Shaping a helical minibinder against a DoxX-like protein

A helical surface that mixes greasy side chains with polar ones poses an awkward chemical problem. A partner has to cover the hydrocarbon while making up for the water it strips from amides, hydroxyls and charges. Our target, a DoxX-like family protein from Macrococcus canis, offered just such a surface. All the structures and changes in binding described here came from computation, with nothing measured.

The target sequence: MIIQTECGPLFKDDVSNDELKAIKIVKTIEGDVIMLNYLNNLYIAKQMFEAGKGKLQEDENLVQMFEEFGYSKEFMKLIGGVETTGAALLALSLFNKKFNQAGALLVGGVMVGAIYSHLKAGQGYEATKNARNILALNTTSFLASLKDDK

The starting binder, of 84 residues: PPPPPPLRRFKRFLIRFFRRQVRDYRREKRIIRRMFPGASPEQRRFAEAIIEYIDDRELIAQLNVAKLLLLLEEDEREERRRQQ

Predicted starting complex, target first:
Amino acid sequence: MIIQTECGPLFKDDVSNDELKAIKIVKTIEGDVIMLNYLNNLYIAKQMFEAGKGKLQEDENLVQMFEEFGYSKEFMKLIGGVETTGAALLALSLFNKKFNQAGALLVGGVMVGAIYSHLKAGQGYEATKNARNILALNTTSFLASLKDDK
Amino acid sequence: PPPPPPLRRFKRFLIRFFRRQVRDYRREKRIIRRMFPGASPEQRRFAEAIIEYIDDRELIAQLNVAKLLLLLEEDEREERRRQQ
Repeated sequence: MIIQTECGPLFKDDVSNDELKAIKIVKTIEGDVIMLNYLNNLYIAKQMFEAGKGKLQEDENLVQMFEEFGYSKEFMKLIGGVETTGAALLALSLFNKKFNQAGALLVGGVMVGAIYSHLKAGQGYEATKNARNILALNTTSFLASLKDDK
Repeated sequence: PPPPPPLRRFKRFLIRFFRRQVRDYRREKRIIRRMFPGASPEQRRFAEAIIEYIDDRELIAQLNVAKLLLLLEEDEREERRRQQ
């Protein structure tokens, strides 16, 4: 079906055989975009919950990393709370699109802050790789949550 | 009210981002696989675990490309309906 669009982005962007397989998987889930987005949200929620838990538990490596950024342990725990809250909202996003949007905004803010902090600390672009990946997944989820409920 | 401006352009950017990720993951796996012929059994187990981890991340990236392509197709259908 997606390949059948005459003027769609698939015609303009070459679609590889691996992408065709991925499209089949998405369509086989019988999900509209909402269900696939929810599965993506659960993945992000898992990543954010683990990150937030470590910060709330004052993991030694995380405390040291935040000190290198010039941030207090108290700020680190605030970020852990935000990450945990964002994870919960994304996990509950199937019940209400506003939970998806709010959770994605919280996670997005933290990921942008993480990218900025790594770069400002002089740790280089490679240090931001994980945050950039989560931000991209999270932004994709936010964009999907803007589709109407028709 | 009209749809938000240029979310389609941003969706295309994300497609390029994830496609680049897939290419990078495939390159990383090729590099690791070139190291197998001299590896100890323990080193081989380690490399295979890393390759499996990379496989999972590659799949996630590919599924996000597919999701973004479907979102763009839906945008195109909506635009055609408005023009008719």

The binder laid two helices against the target. Its first helix rested on the target's Ala136, Leu137 and Thr139, its second reached Leu36, Asn40 and Tyr43, and salt bridges ran to target residues including Glu19, Lys129 and Lys147. Each variant was built on, and compared with, the best design so far, which we will call the working design.

We begin with isoleucine 60 to methionine, in the binder's second helix, where the isoleucine lay against the target's Tyr43. The modelled interaction got much stronger, and this became the working design. Methionine kept Tyr43 and also reached Asn40, while the binder's Arg57 and Asn64 gained hydrogen bonds to the target's Asn130 and Thr140. A longer, unbranched side chain probably let the helix settle more closely.

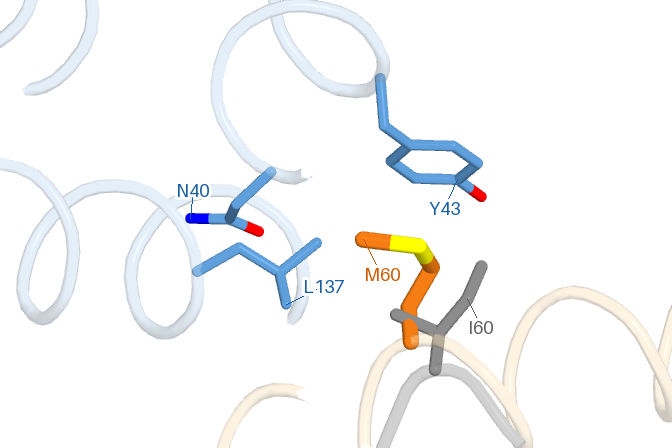
Isoleucine 60 to methionine near Asn40, Tyr43 and Leu137, with the old side chain gray, the new one orange and target residues blue. Throughout, dashed lines are the polar contacts of just the one model drawn; the description keeps to bonds found in a majority of the models.

Further along that helix, leucine 70 to glycine removed a side chain that only grazed the target's Val26, Lys27, Val33 and Leu36. The swap was predicted to be tolerated, without gain, so leucine stayed. Glycine made no lasting contact, suggesting that the leucine had contributed little.

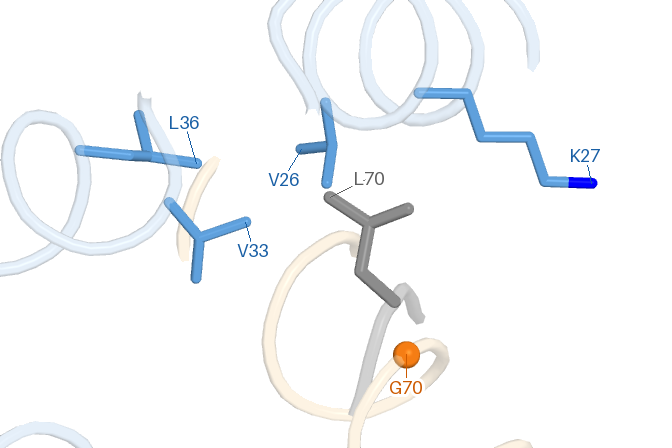
Leucine 70 to glycine beside the target's Val26, Lys27, Val33 and Leu36.

Glutamate 74 to aspartate shortened a binder side chain that leaned on the target's Lys147. The variant scored level with the working design and was set aside. Aspartate formed a salt bridge with the lysine, but the binder's Glu78 lost its own, so one ion pair may simply have replaced another.

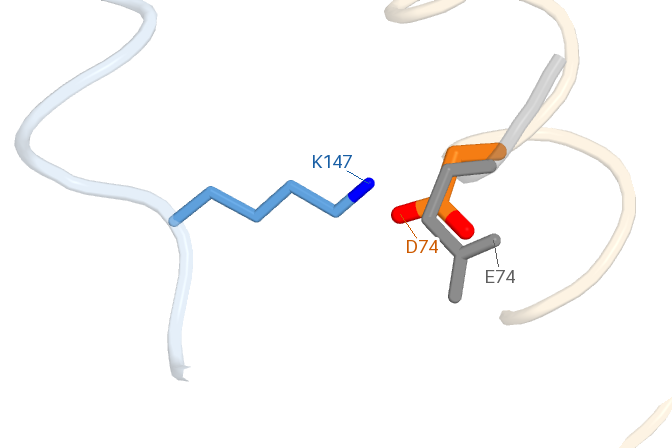
Glutamate 74 to aspartate beside the target's Lys147.

In the first helix, phenylalanine 10 to leucine replaced a ring resting on the target's Thr139 and Leu143. Predicted affinity hardly moved, and phenylalanine remained. Leucine covered the same residues, so this spot apparently had no particular need of an aromatic ring.

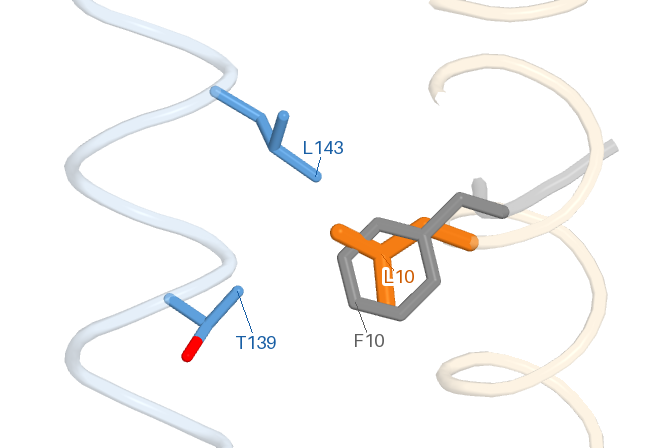
Phenylalanine 10 to leucine against the target's Thr139 and Leu143.

Leucine 72 to isoleucine altered a second-helix residue that just brushed the target's Leu10. The modelled interaction was essentially unchanged, and the swap was not kept. Isoleucine had no steady partner, as might be expected at the fringe of an interface.

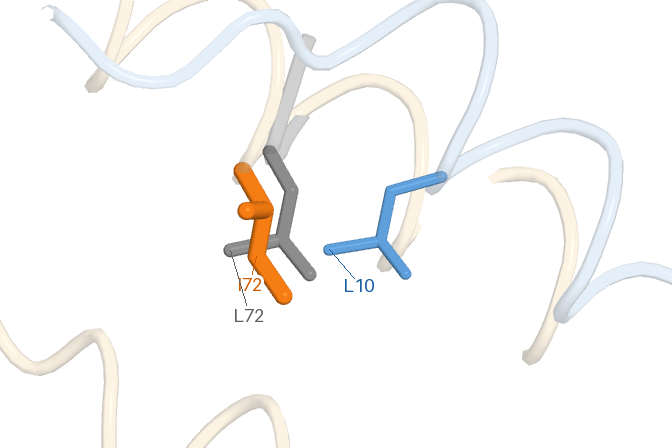
Leucine 72 to isoleucine near the target's Leu10.

The next variant combined glutamate 28 to leucine, leucine 69 to glutamate and glutamate 78 to aspartate. On the target, Glu28 had paired with Lys129, Leu69 had rested on Phe11 and Ile23, and Glu78 had paired with Lys147. The combination was far inferior by the score and was dropped. Aspartate kept its salt bridge, but the other new residues lost contact, the binder shifted, and its Arg19 let go of the target's Glu19. Losing an ion pair or putting charge beside a greasy patch could each have hurt.

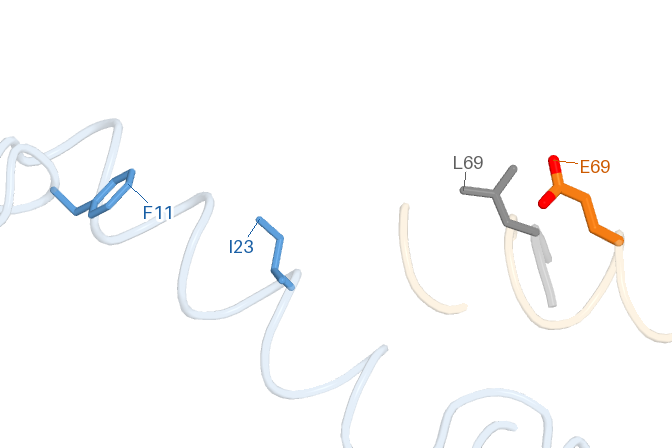
Leucine 69 to glutamate near the target's Phe11 and Ile23.

Glutamine 21 to leucine, alanine 61 to histidine and lysine 67 to isoleucine also came together. The glutamine had hydrogen-bonded to the target's Asn133, the alanine had no regular partner, and the lysine had lain along Val33 and Leu36 while hydrogen-bonding to Asn37 and Thr140. This set was expected to enhance affinity, and it became the working design. Leu21 and His61 only skimmed Asn133, while Ile67 sat against Leu36, Asn37 and Thr140. Isoleucine may have filled that space without the cost of burying a charge, though no swap could be credited alone.

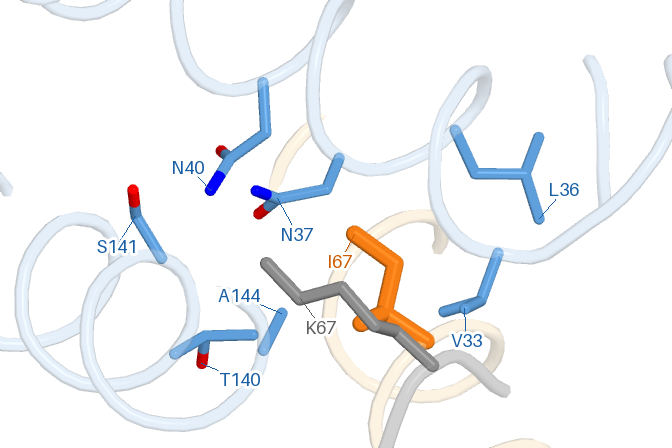
Lysine 67 to isoleucine among target residues including Leu36, Asn37 and Thr140.

Then came arginine 16 to glutamate, leucine 70 to arginine and glutamate 74 to methionine. Arg16 had no steady target contact, Leu70 lightly touched the patch around Val33 and Leu36, and Glu74 lay against Lys147. The variant scored far below the working design and was discarded. The binder could no longer be placed reliably. A bulky charge at position 70 and the loss of an acid near Lys147 were both plausible causes.

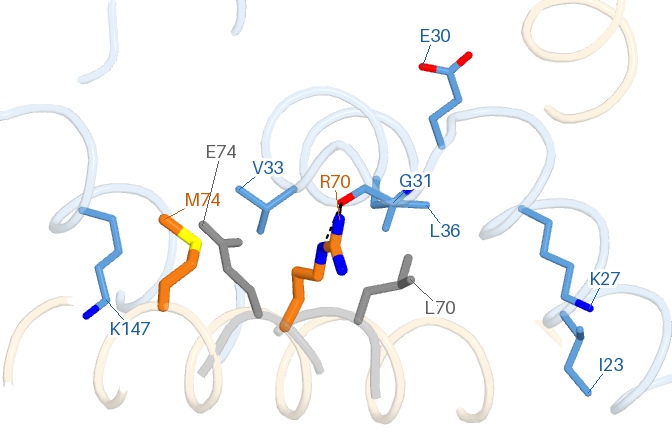
Leucine 70 to arginine and glutamate 74 to methionine, with target residues including Lys27, Val33, Leu36 and Lys147.

Aspartate 75 to tyrosine changed a second-helix residue that formed a salt bridge with the target's Lys147. The swap was predicted to be very damaging, and aspartate stayed. No trustworthy complex emerged. Tyrosine removed the charge and added a large ring, and either might have upset this end of the interface.

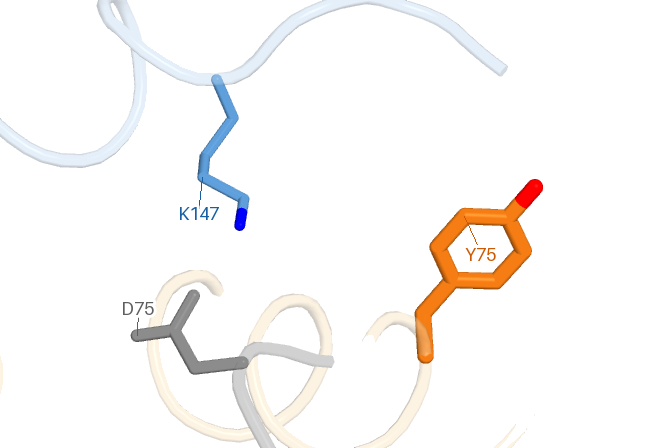
Aspartate 75 to tyrosine, laid onto the earlier design's pose, beside the target's Lys147.

Another variant joined arginine 19 to serine, methionine 60 to serine and leucine 63 to glutamine. The arginine had paired with the target's Glu19, the methionine had covered Asn40, Tyr43 and Leu137, and the leucine had touched Leu36, Leu39 and Asn40. The modelled interaction got much weaker, and none was kept. The binder's position became uncertain, perhaps because a salt bridge and central nonpolar packing were given up at once.

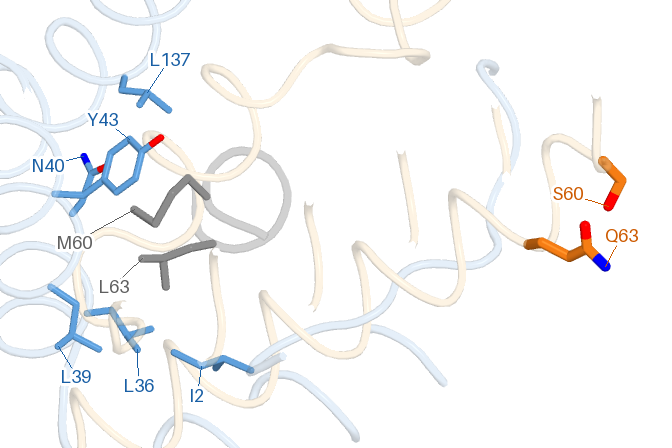
Leucine 63 to glutamine and methionine 60 to serine, laid onto the earlier pose, near the target's Leu36, Leu39, Asn40 and Tyr43.

Asparagine 64 to glycine, alanine 66 to arginine and glutamate 73 to alanine all fell in the second helix. Only Asn64 had steady target contacts, hydrogen-bonding to Asn40 and Thr140 and touching Leu137. Together they were expected to reduce affinity sharply, and the working design stood. The model found no convincing arrangement. Glycine would have erased those bonds and loosened the helix, although crowding by the new arginine was also possible.

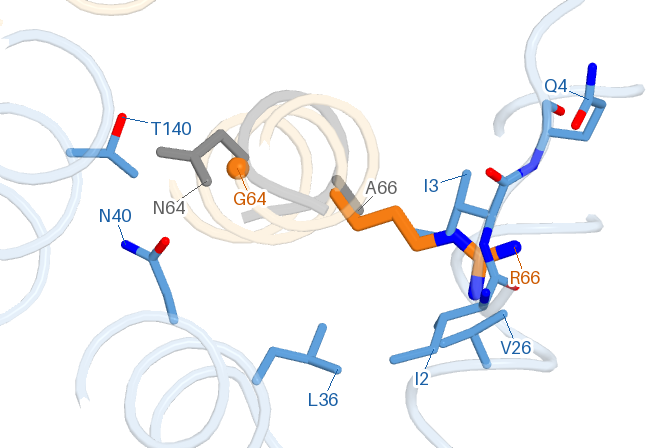
Asparagine 64 to glycine and alanine 66 to arginine, laid onto the earlier pose, with target residues including Val26, Asn40 and Thr140.

Leucine 70 to phenylalanine revisited the binder residue skirting the target's Ile23, Lys27, Val33 and Leu36. It scored far below the working design, which kept its leucine. No dependable pose was found. Since glycine had been tolerated in an earlier design, and arginine belonged to a damaging set, the likeliest reading was limited room.

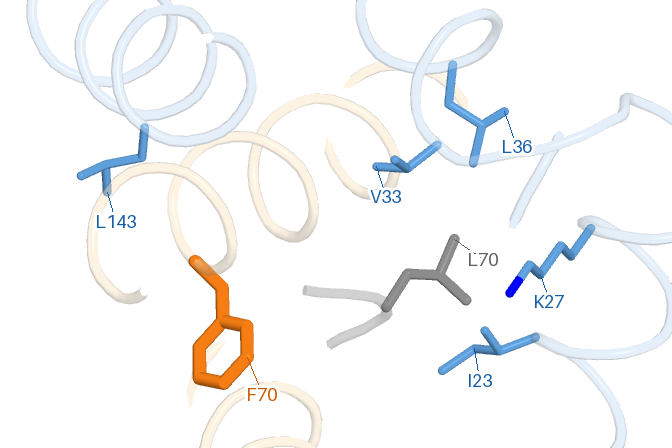
Leucine 70 to phenylalanine, laid onto the earlier pose, near the target's Ile23, Lys27, Val33 and Leu36.

Tyrosine 53 to histidine changed a second-helix ring in faint contact with the target's Asn130. The variant was much inferior by the score and was not adopted. The binder took a different pose, with histidine making no steady contact. So light an original contact does not explain the size of the loss.

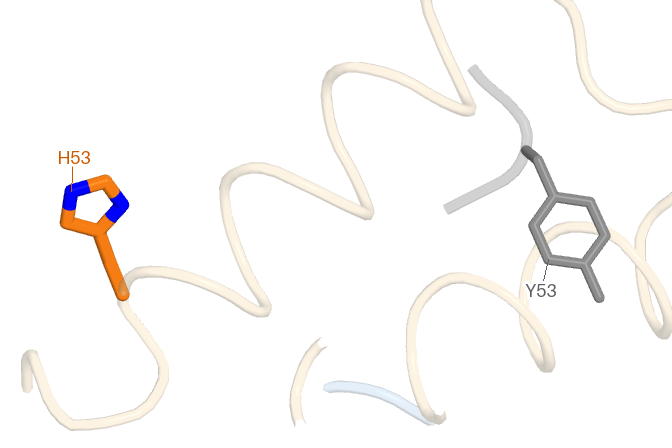
Tyrosine 53 to histidine, with the old binder laid onto the new pose and no target residue close enough to draw.

Methionine 60 to arginine replaced the side chain spanning the target's Asn40, Tyr43 and Leu137. This was predicted to be severely damaging, so methionine was retained. The complex could not be modelled with confidence. Arginine is also long and flexible, but its bulky charged tip probably suited this partly greasy spot poorly.

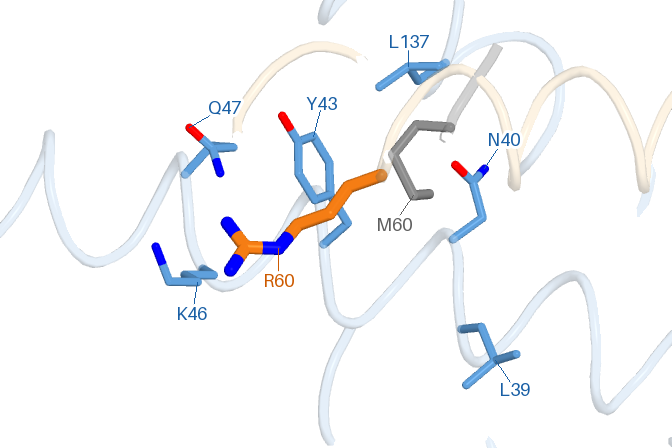
Methionine 60 to arginine, laid onto the earlier pose, among target residues including Asn40, Tyr43 and Leu137.

Arginine 23 to alanine, arginine 57 to alanine and leucine 59 to phenylalanine followed. Of these binder residues only Arg57 engaged the target, hydrogen-bonding to Tyr43 and Asn130. The set was predicted to be neutral and was left behind. None of the new residues made steady contact. Arg57's bonds thus seemed dispensable, unless the other swaps made up for them.

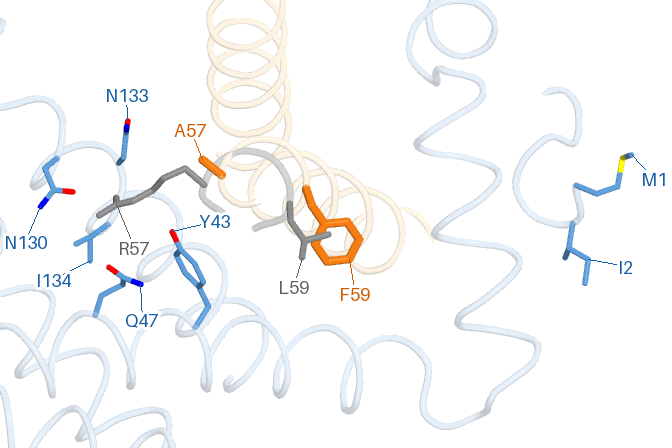
Arginine 57 to alanine and leucine 59 to phenylalanine, with target residues including Tyr43, Gln47 and Asn130.

Phenylalanine 18 to histidine altered a first-helix ring lying on the target's Ala136 and Leu137. The modelled interaction became much stronger, and the swap entered the working design. Histidine preserved that packing and added hydrogen bonds to Thr140 and the backbone of Ala136, while the binder's Tyr25 came to rest on Lys129 and Asn133. The smaller ring likely satisfied polar groups that phenylalanine could only cover.

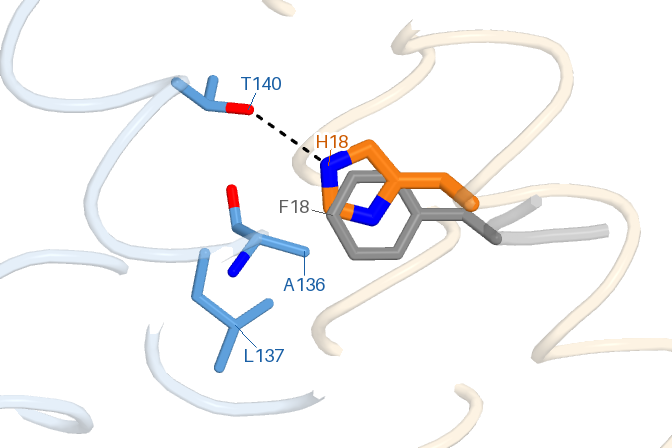
Phenylalanine 18 to histidine beside the target's Ala136, Leu137 and Thr140.

That variant was the best overall, scoring far above the start with a confidently predicted interface. It carried His18, Leu21, Met60, His61 and Ile67.

Its sequence: PPPPPPLRRFKRFLIRFHRRLVRDYRREKRIIRRMFPGASPEQRRFAEAIIEYIDDRELMHQLNVAILLLLLEEDEREERRRQQ

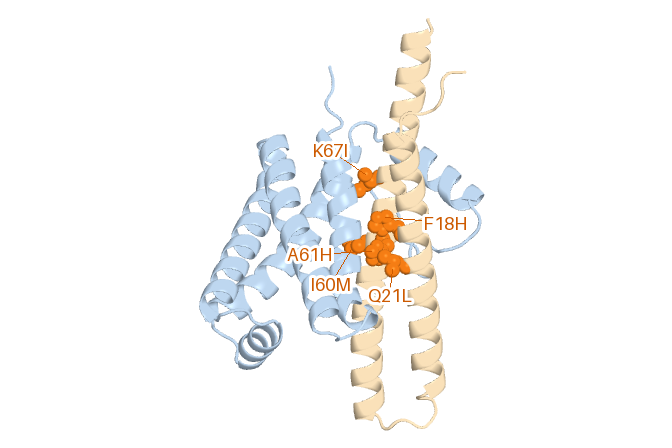
The final complex, with the target pale blue, the binder pale orange and side chains that differ from the start as orange spheres.

So what did this target want? The predictions favored a center where packing and hydrogen bonding went together: histidine at binder position 18 against the target's Ala136 and Thr140, and flexible, uncharged methionine at 60 across Asn40, Tyr43 and Leu137. On evidence from grouped swaps only, they also favored nonpolar residues at 63, 67 and 69, and asparagine at 64 linking Asn40 with Thr140. Position 10 accepted either leucine or phenylalanine.

Around that center, the predictions favored keeping aspartate at 75 for the target's Lys147 and, less certainly, the binder's Arg19 and Glu28 for the target's Glu19 and Lys129. They argued against positive charge at 60, anything bulkier than leucine at 70, and histidine in place of Tyr53, however modest that tyrosine's contact looked.